User: The target is a bacterial BolA family transcriptional regulator: MISAQKIQSLVETAFPGSQVEAEDTTGTNDHFQLTVVSSAFQGKGMVERHRMIYGVLGSAIGGAIHALSLKTQTPEEAKKLS

The starting nanobody, numbered sequentially, is: QVQLVESGGGLVQAGGSLRLSCAASGFTDSILTSGWYRQAPGKEREFVAAILWIIGRTYYADSVKGRFTISRDNAKNTVYLQMNSLKPEDTAVYYCAVSSRIVTRDAEEFDYWGQGTQVTVSS

Predicted complex (target, then binder):
């Protein structure tokens, strides 16, 4: 069993200085939405960014995590420009 | 939009093997998970297997572990289901599904579904 708080903590530890939002989308502690804003993603494409997150979450994906919606951004990408 | 085409279904004797294919076309660059589900008459749609496209990690329903293998060919945007040691209980319409999310088992998290291919296992 894993909480959104635990997921957030794991990601924050792996990406110091990041902004991390984790949400339990169903209230059952197995479906999550995760947004990570980190300068560590600068110059990296979607595939590499996803591999970085897979590495952090490890076996929790497919164990305690049944579904994960993942959004990865640099700080620049996270800004809203109009 | 993504279009999914299953193939490889048919009639086979118990103990036999079949290989299902699911070719994805259209706007496929957001696909993160592919999976197989099945539905027998009068039963609910049931999870069979899933694979994470980026890292190739696989997940299976307990009823098929050790007999079925999901795999993918990212260059062809195709996912496969190798079904060995087939039993009459495996008789169902098999559906391919894909998601823009990381999904290991829950059907409602899949965004696009194929039309299905019939697998019939005779005793």
């Amino acid at each position: 069993m894993i909480s959104a708080q635990k997921i957030q903590s794991l990601v924050e530890t792996a990406f110091p200085g990041s902004q991390v939002e984790a949400e339990d989308t169903t209230g059952t502690n197995d479906h999550f939405q995760l947004t990570v804003v980190s300068s560590a993603f600068q110059g990296k494409g979607m595939v590499e960014r996803h591999r970085m997150i897979y590495g952090v979450l490890g076996s929790a994906i497919g164990g305690a995590i049944h579904a994960l919606s993942l959004k990865t951004q640099t700080p620049e990408e996270a800004k809203k420009l109009s | 939009q993504v279009q999914l085409v299953e193939s490889g279904g048919g009639l086979v004797q118990a103990g036999g093997s079949l290989r299902l294919s699911c070719a994805a076309s259209g706007f496929t660059d957001s696909i993160l998970t592919s999976g197989w589900y099945r539905q027998a008459p009068g039963k609910e749609r049931e999870f069979v297997a899933a694979i994470l496209w980026i890292i190739g990690r696989t997940y299976y329903a307990d009823s098929v572990k050790g007999r079925f293998t999901i795999s993918r060919d990212n260059a062809k945007n195709t996912v496969y289901l190798q079904m060995n040691s087939l039993k009459p209980e495996d008789t169902a319409v098999y559906y391919c599904a894909v998601s823009s999310r990381i999904v290991t088992r829950d059907a409602e998290e899949f965004d696009y579904w194929g039309q299905g291919t019939q697998v019939t296992v005779s005793s």

Where does it sit?

Expert: Its CDR2 meets the target's helical face at V47, H50, R51 and Y54, and the loop from G58 to G62. CDR3 runs along target H66 to S69 and reaches H31. All structures and binding outcomes here are computed from models, not measured.

User: Binder R105 hydrogen-bonds to target H66 and the G62 backbone. What does R105L do?

Expert: The predicted effect is positive, making this mutant the incumbent. L105 rests on G62 and takes over the backbone pairing with H66 from binder T104. Glycine leaves the target's backbone exposed, which may suit a nonpolar side chain lying against it.

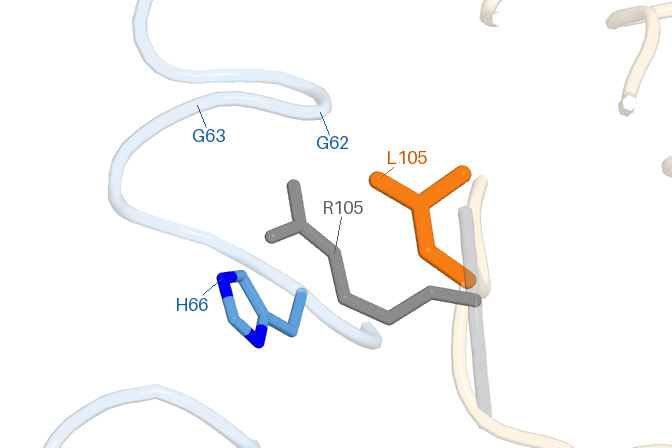
R105L near target G62, G63 and H66, with the old side chain gray, the new orange and the target blue. Throughout, dashed lines are the polar contacts of just the one model drawn; the text follows the consensus of the predictions, so the two can differ.

User: Binder D106 hydrogen-bonds to target H31. How about D106E?

Expert: It is predicted to bind more weakly and is dropped. The longer glutamate touches both H31 and H66, with its hydrogen bond now going to H66. These contacts don't explain the decline.

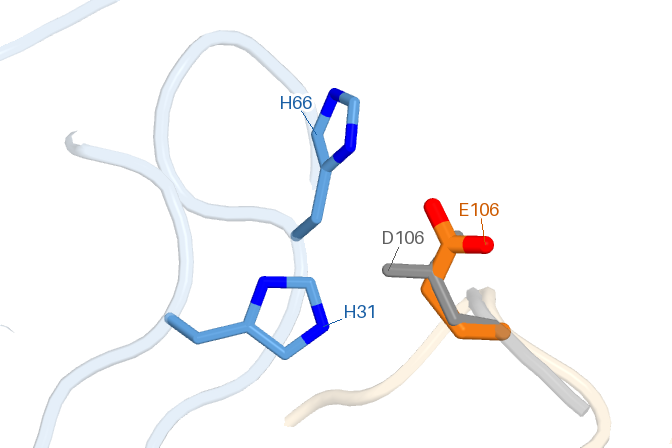
D106E beside target H31 and H66.

User: Next is I54N+I55F+V103P. Both binder isoleucines touch target Y54, I54 also meets V47, H50 and R51, and V103 pairs with the target's L68 backbone.

Expert: The predicted effect is strongly negative, with no reliable pose. Proline lacks a backbone NH and might disrupt the pairing, but any of these edits could be responsible.

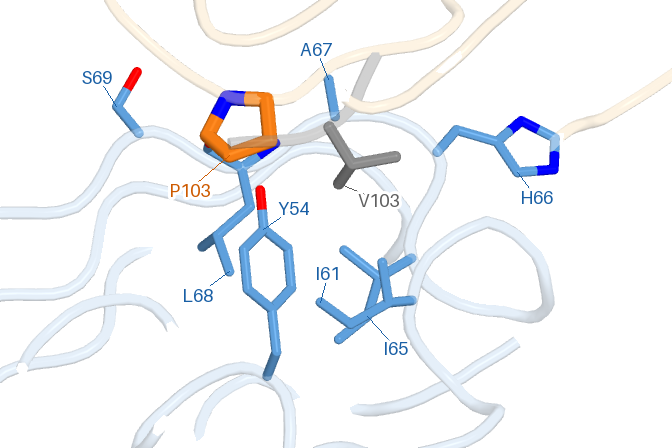
V103P overlaid on the incumbent's pose, near target Y54 and H66 to S69.

User: And R101L+D106E+F110Y? Binder R101 touches target L68, D106 bonds to H31, and F110 has no stable contact.

Expert: This mutant is predicted to bind more tightly and becomes the incumbent. L101 lies along target A67, L68 and S69, E106 spans H31 and H66, and Y110 stays off the target. Since D106E alone is unfavorable, the gain presumably needs one or both of the other edits.

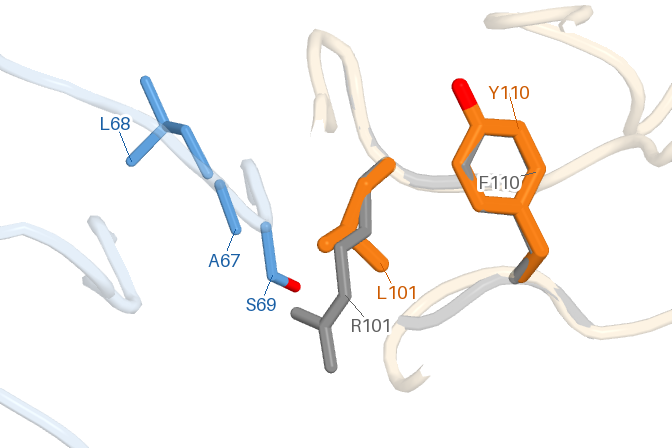
R101L and F110Y, with target A67, L68 and S69.

User: What about Y59I+L105F? Binder Y59 hydrogen-bonds to the target's I61 backbone, and both old residues touch G62.

Expert: Predicted binding is much weaker. F105 covers target I61 and G62, but I59 cannot make tyrosine's hydrogen bond, and binder I54 loses target V47 and H50. The missing bond is a plausible cause, though the edits come together.

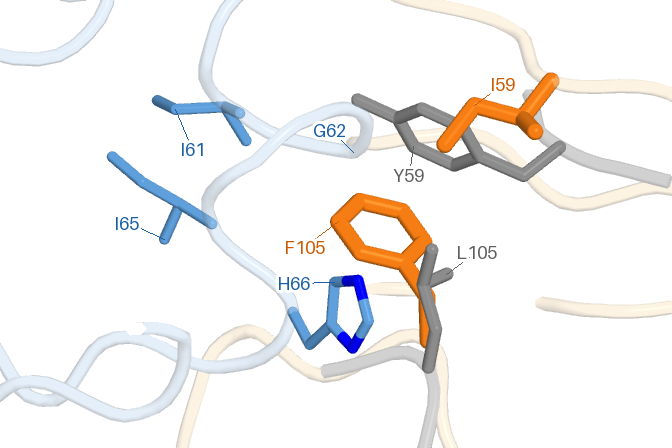
Y59I and L105F near target I61, G62, I65 and H66.

User: Does Y59R alone change things, at that same contact with target I61 and G62?

Expert: Yes, the predicted effect is strongly negative. Arginine can donate hydrogen bonds, yet finds no steady partner here. The loop seems to favor tyrosine's rigid ring, which offers packing while positioning a hydroxyl.

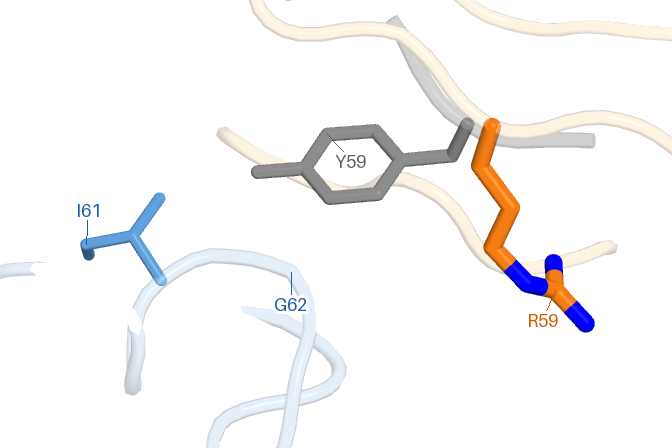
Y59R beside target I61 and G62.

User: Take L52W+I55V+T104K. Binder L52 and I55 touch target Y54, and T104 touches A67.

Expert: It is predicted to bind far more weakly, and its placement is uncertain. Tryptophan might crowd target Y54 while valine covers less of it, but no edit is isolated.

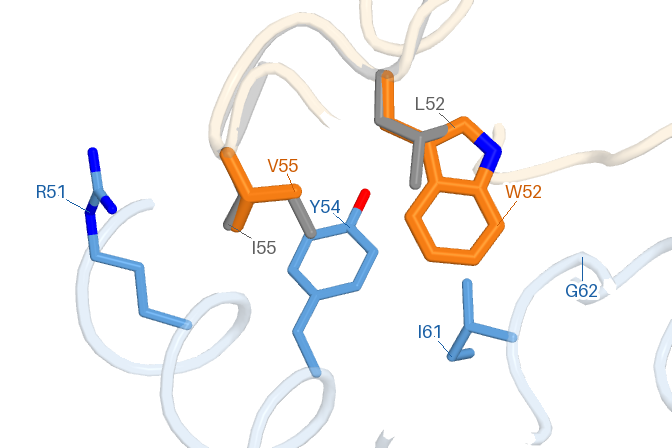
L52W and I55V overlaid on the incumbent's pose, near target R51, Y54, I61 and G62.

User: How does L101G+E106Y fare? Binder L101 lines target A67 to S69, and E106 sits between H31 and H66.

Expert: The predicted effect is very negative, with no trustworthy complex. Glycine may loosen CDR3, and tyrosine replaces an acid that could suit the histidines.

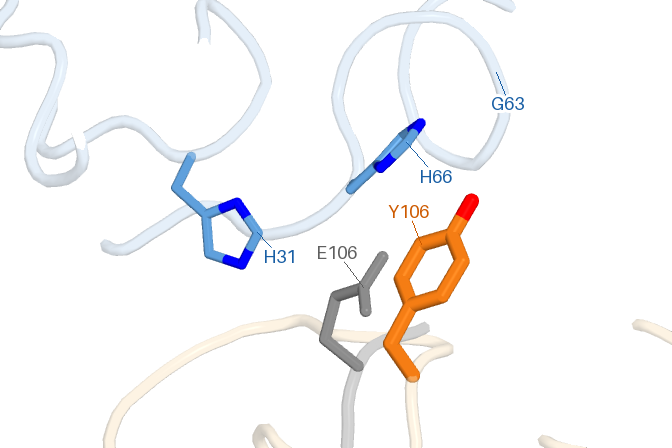
E106Y near target H31, G63 and H66.

User: Consider I54Q+L105S. Binder I54 nestles among target V47, H50, R51 and Y54, while L105 rests on G62.

Expert: Much weaker binding is predicted, and the mutant has no dependable pose. Both edits make a nonpolar contact polar, which probably costs packing at one site or both.

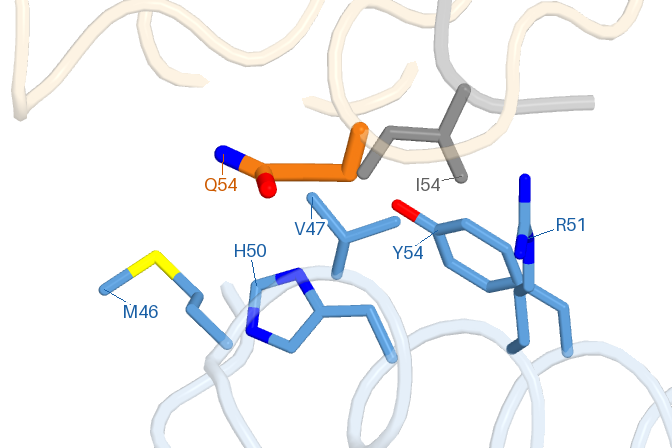
I54Q among target M46, V47, H50, R51 and Y54.

User: And R57Y+L101F? Binder R57 hydrogen-bonds to the target's G58 backbone, and L101 lies along A67 to S69.

Expert: Here the predicted effect is strongly negative, leaving the binding position unresolved. Losing arginine's bond or fitting a bulky ring against the strand could each account for it.

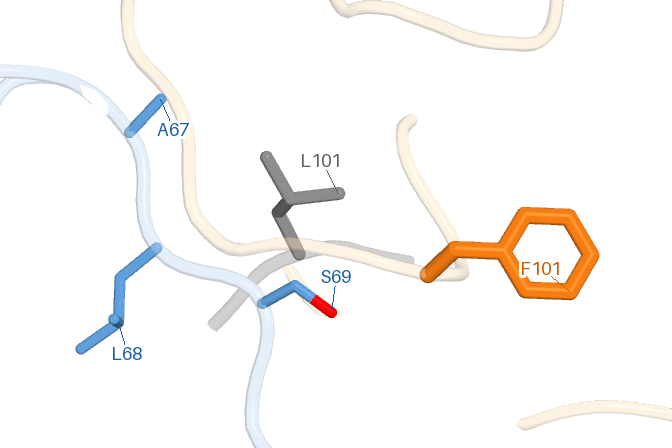
L101F overlaid on the incumbent's pose, beside target A67, L68 and S69.

User: Next comes I55F+Y59I+I102H. Binder I55 touches target Y54, Y59 bonds to I61, and I102 contacts H50, Y54, L68 and L70.

Expert: This is predicted to bind far more weakly, without a convincing pose. It removes tyrosine's hydroxyl and puts polar histidine in a largely hydrophobic spot, though the blame cannot be divided.

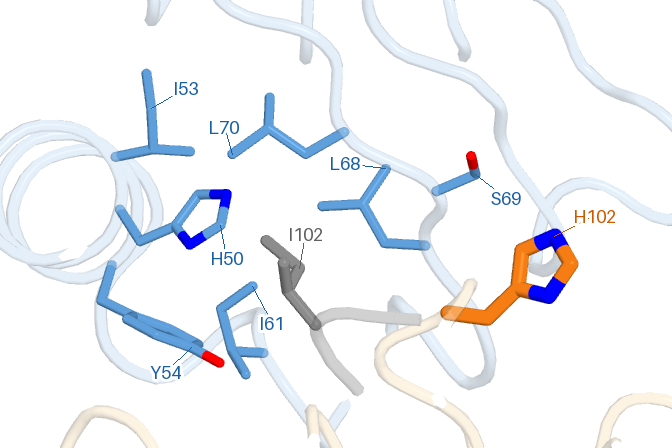
I102H overlaid on the incumbent's pose, near target H50, Y54, L68 and L70.

User: What happens with I55H+E106S? Binder I55 leans on target Y54, and E106 hydrogen-bonds to H66.

Expert: Predicted binding weakens greatly. Binder H55 still touches target Y54, and S106 bonds to H31, but no longer reaches H66. Binder I54 also loses its backbone hydrogen bond to target R51. Either edit may loosen the fit.

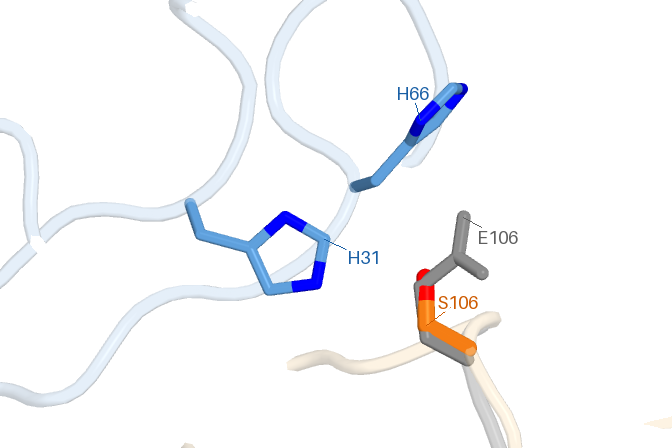
E106S beside target H31 and H66.

User: And L101S alone, where the binder's leucine meets target A67, L68 and S69?

Expert: The predicted effect is strongly negative. Serine only grazes S69, and binder L52 and I102 lose target Y54, although V103 gains it. Leucine may help hold CDR3 in shape.

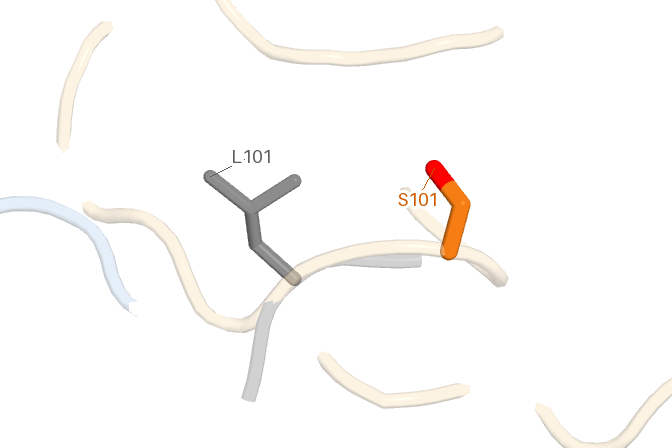
L101S, with the old binder overlaid on the new pose and no target residue close enough to draw.

User: How about I55G+R57N+E106D? These binder residues contact target Y54, G58 and the H31/H66 pair, respectively.

Expert: The mutant is predicted to bind much more weakly and cannot be placed reliably. Every side chain gets shorter, so lost reach may be the problem.

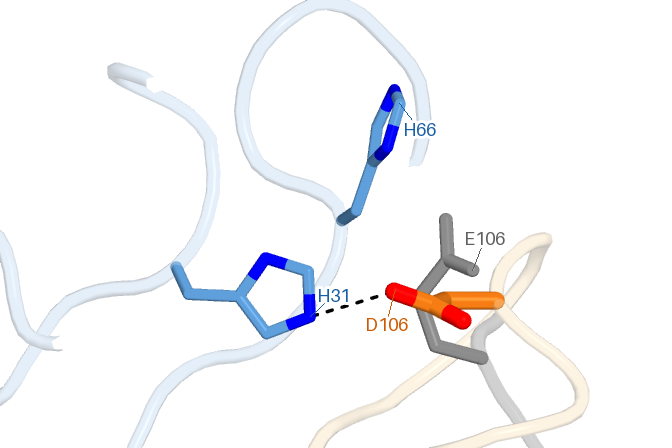
E106D beside target H31 and H66.

User: What of D29G+L105F? Binder D29 has no stable contact, while L105 touches target G62 and pairs with the H66 backbone.

Expert: The predicted effect is positive, and this becomes the incumbent. F105 keeps the pairing and covers both I61 and G62, while G29 stays clear. Binder V103 gains target Y54 and E109 bonds to H31, though L101 leaves the strand. The broader ring plausibly helps, but D29G may contribute. This also points toward Y59I as the liability in Y59I+L105F.

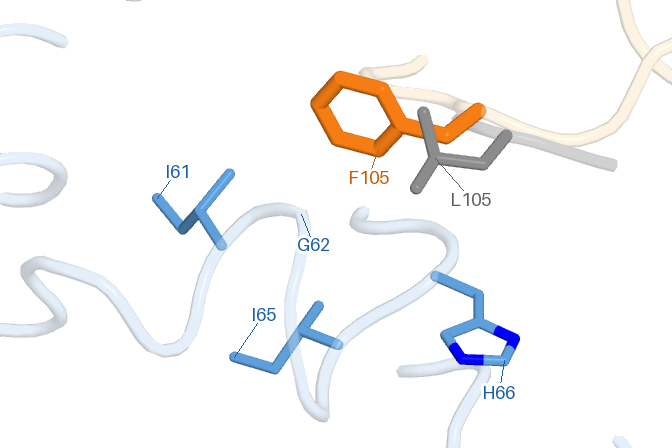
L105F near target I61, G62, I65 and H66.

User: Then S30R+Y59G? Binder S30 brushes target M46, and Y59 bonds to I61 and touches G62.

Expert: Far weaker binding is predicted, with no credible pose. Removing the tyrosine is the likelier cause, given Y59R, but S30R is not tested separately.

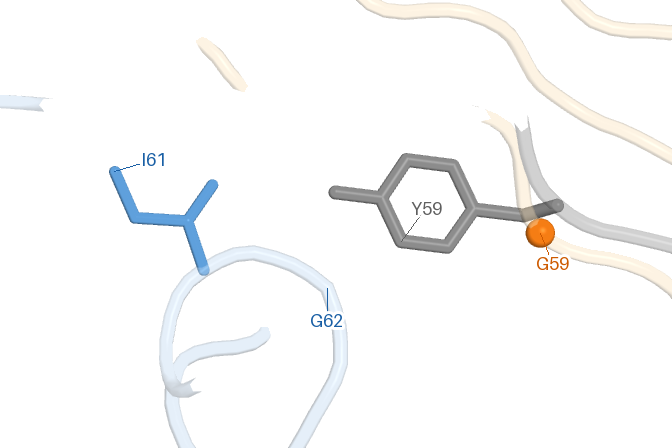
Y59G beside target I61 and G62.

User: And L101R+F105R+E106D? Binder L101 now has no steady contact, F105 covers target I61 and G62, and E106 spans the histidines.

Expert: The predicted effect is strongly negative. R101 only skims target A67 to S69, R105 has no lasting contact, and D106 bonds to H31 without reaching H66. Lost packing at binder position 105 probably contributes, in keeping with R105L.

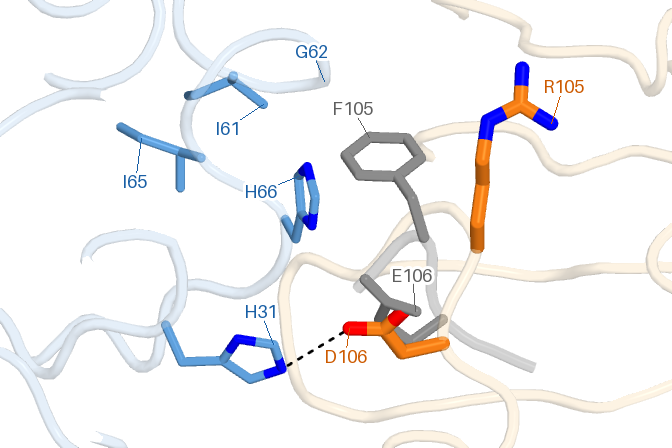
F105R and E106D near target H31, I61, G62, I65 and H66.

User: Which design is best overall, and what does this target want?

Expert: The best carries D29G+R101L+R105F+D106E+F110Y. It has a confidently modeled interface and is predicted to bind far more tightly than the start: QVQLVESGGGLVQAGGSLRLSCAASGFTGSILTSGWYRQAPGKEREFVAAILWIIGRTYYADSVKGRFTISRDNAKNTVYLQMNSLKPEDTAVYYCAVSSLIVTFEAEEYDYWGQGTQVTVSS

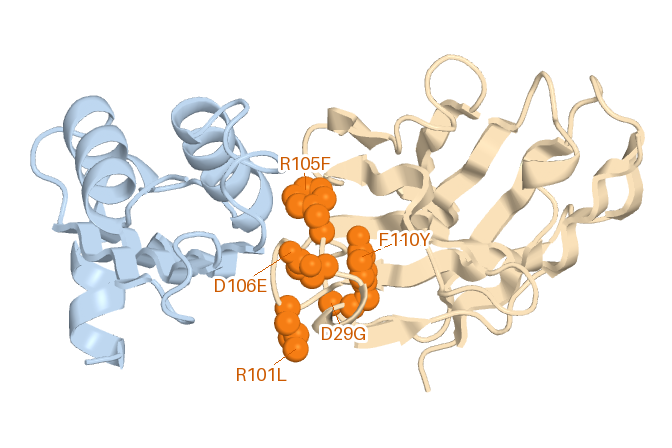
The final complex, with the target pale blue, the binder pale orange and side chains changed from the start as orange spheres.

The predictions favor aliphatic side chains at binder 52, 54, 55 and 103 around target Y54. At the target's G58 to G62 loop, they favor binder R57 and Y59 for backbone hydrogen bonds, and leucine or phenylalanine at 105 for packing. CDR3 pairs its backbone with target L68 and H66 through positions 103 and 105, while the acidic E106 and E109 meet target H66 and H31, although D106E is no gain alone.

They disfavor replacing binder Y59, shrinking L101 to serine, or putting arginine at 105. Polar swaps at binder 54, 55 and 102 and proline at 103 also look risky, but that evidence comes only from combined edits.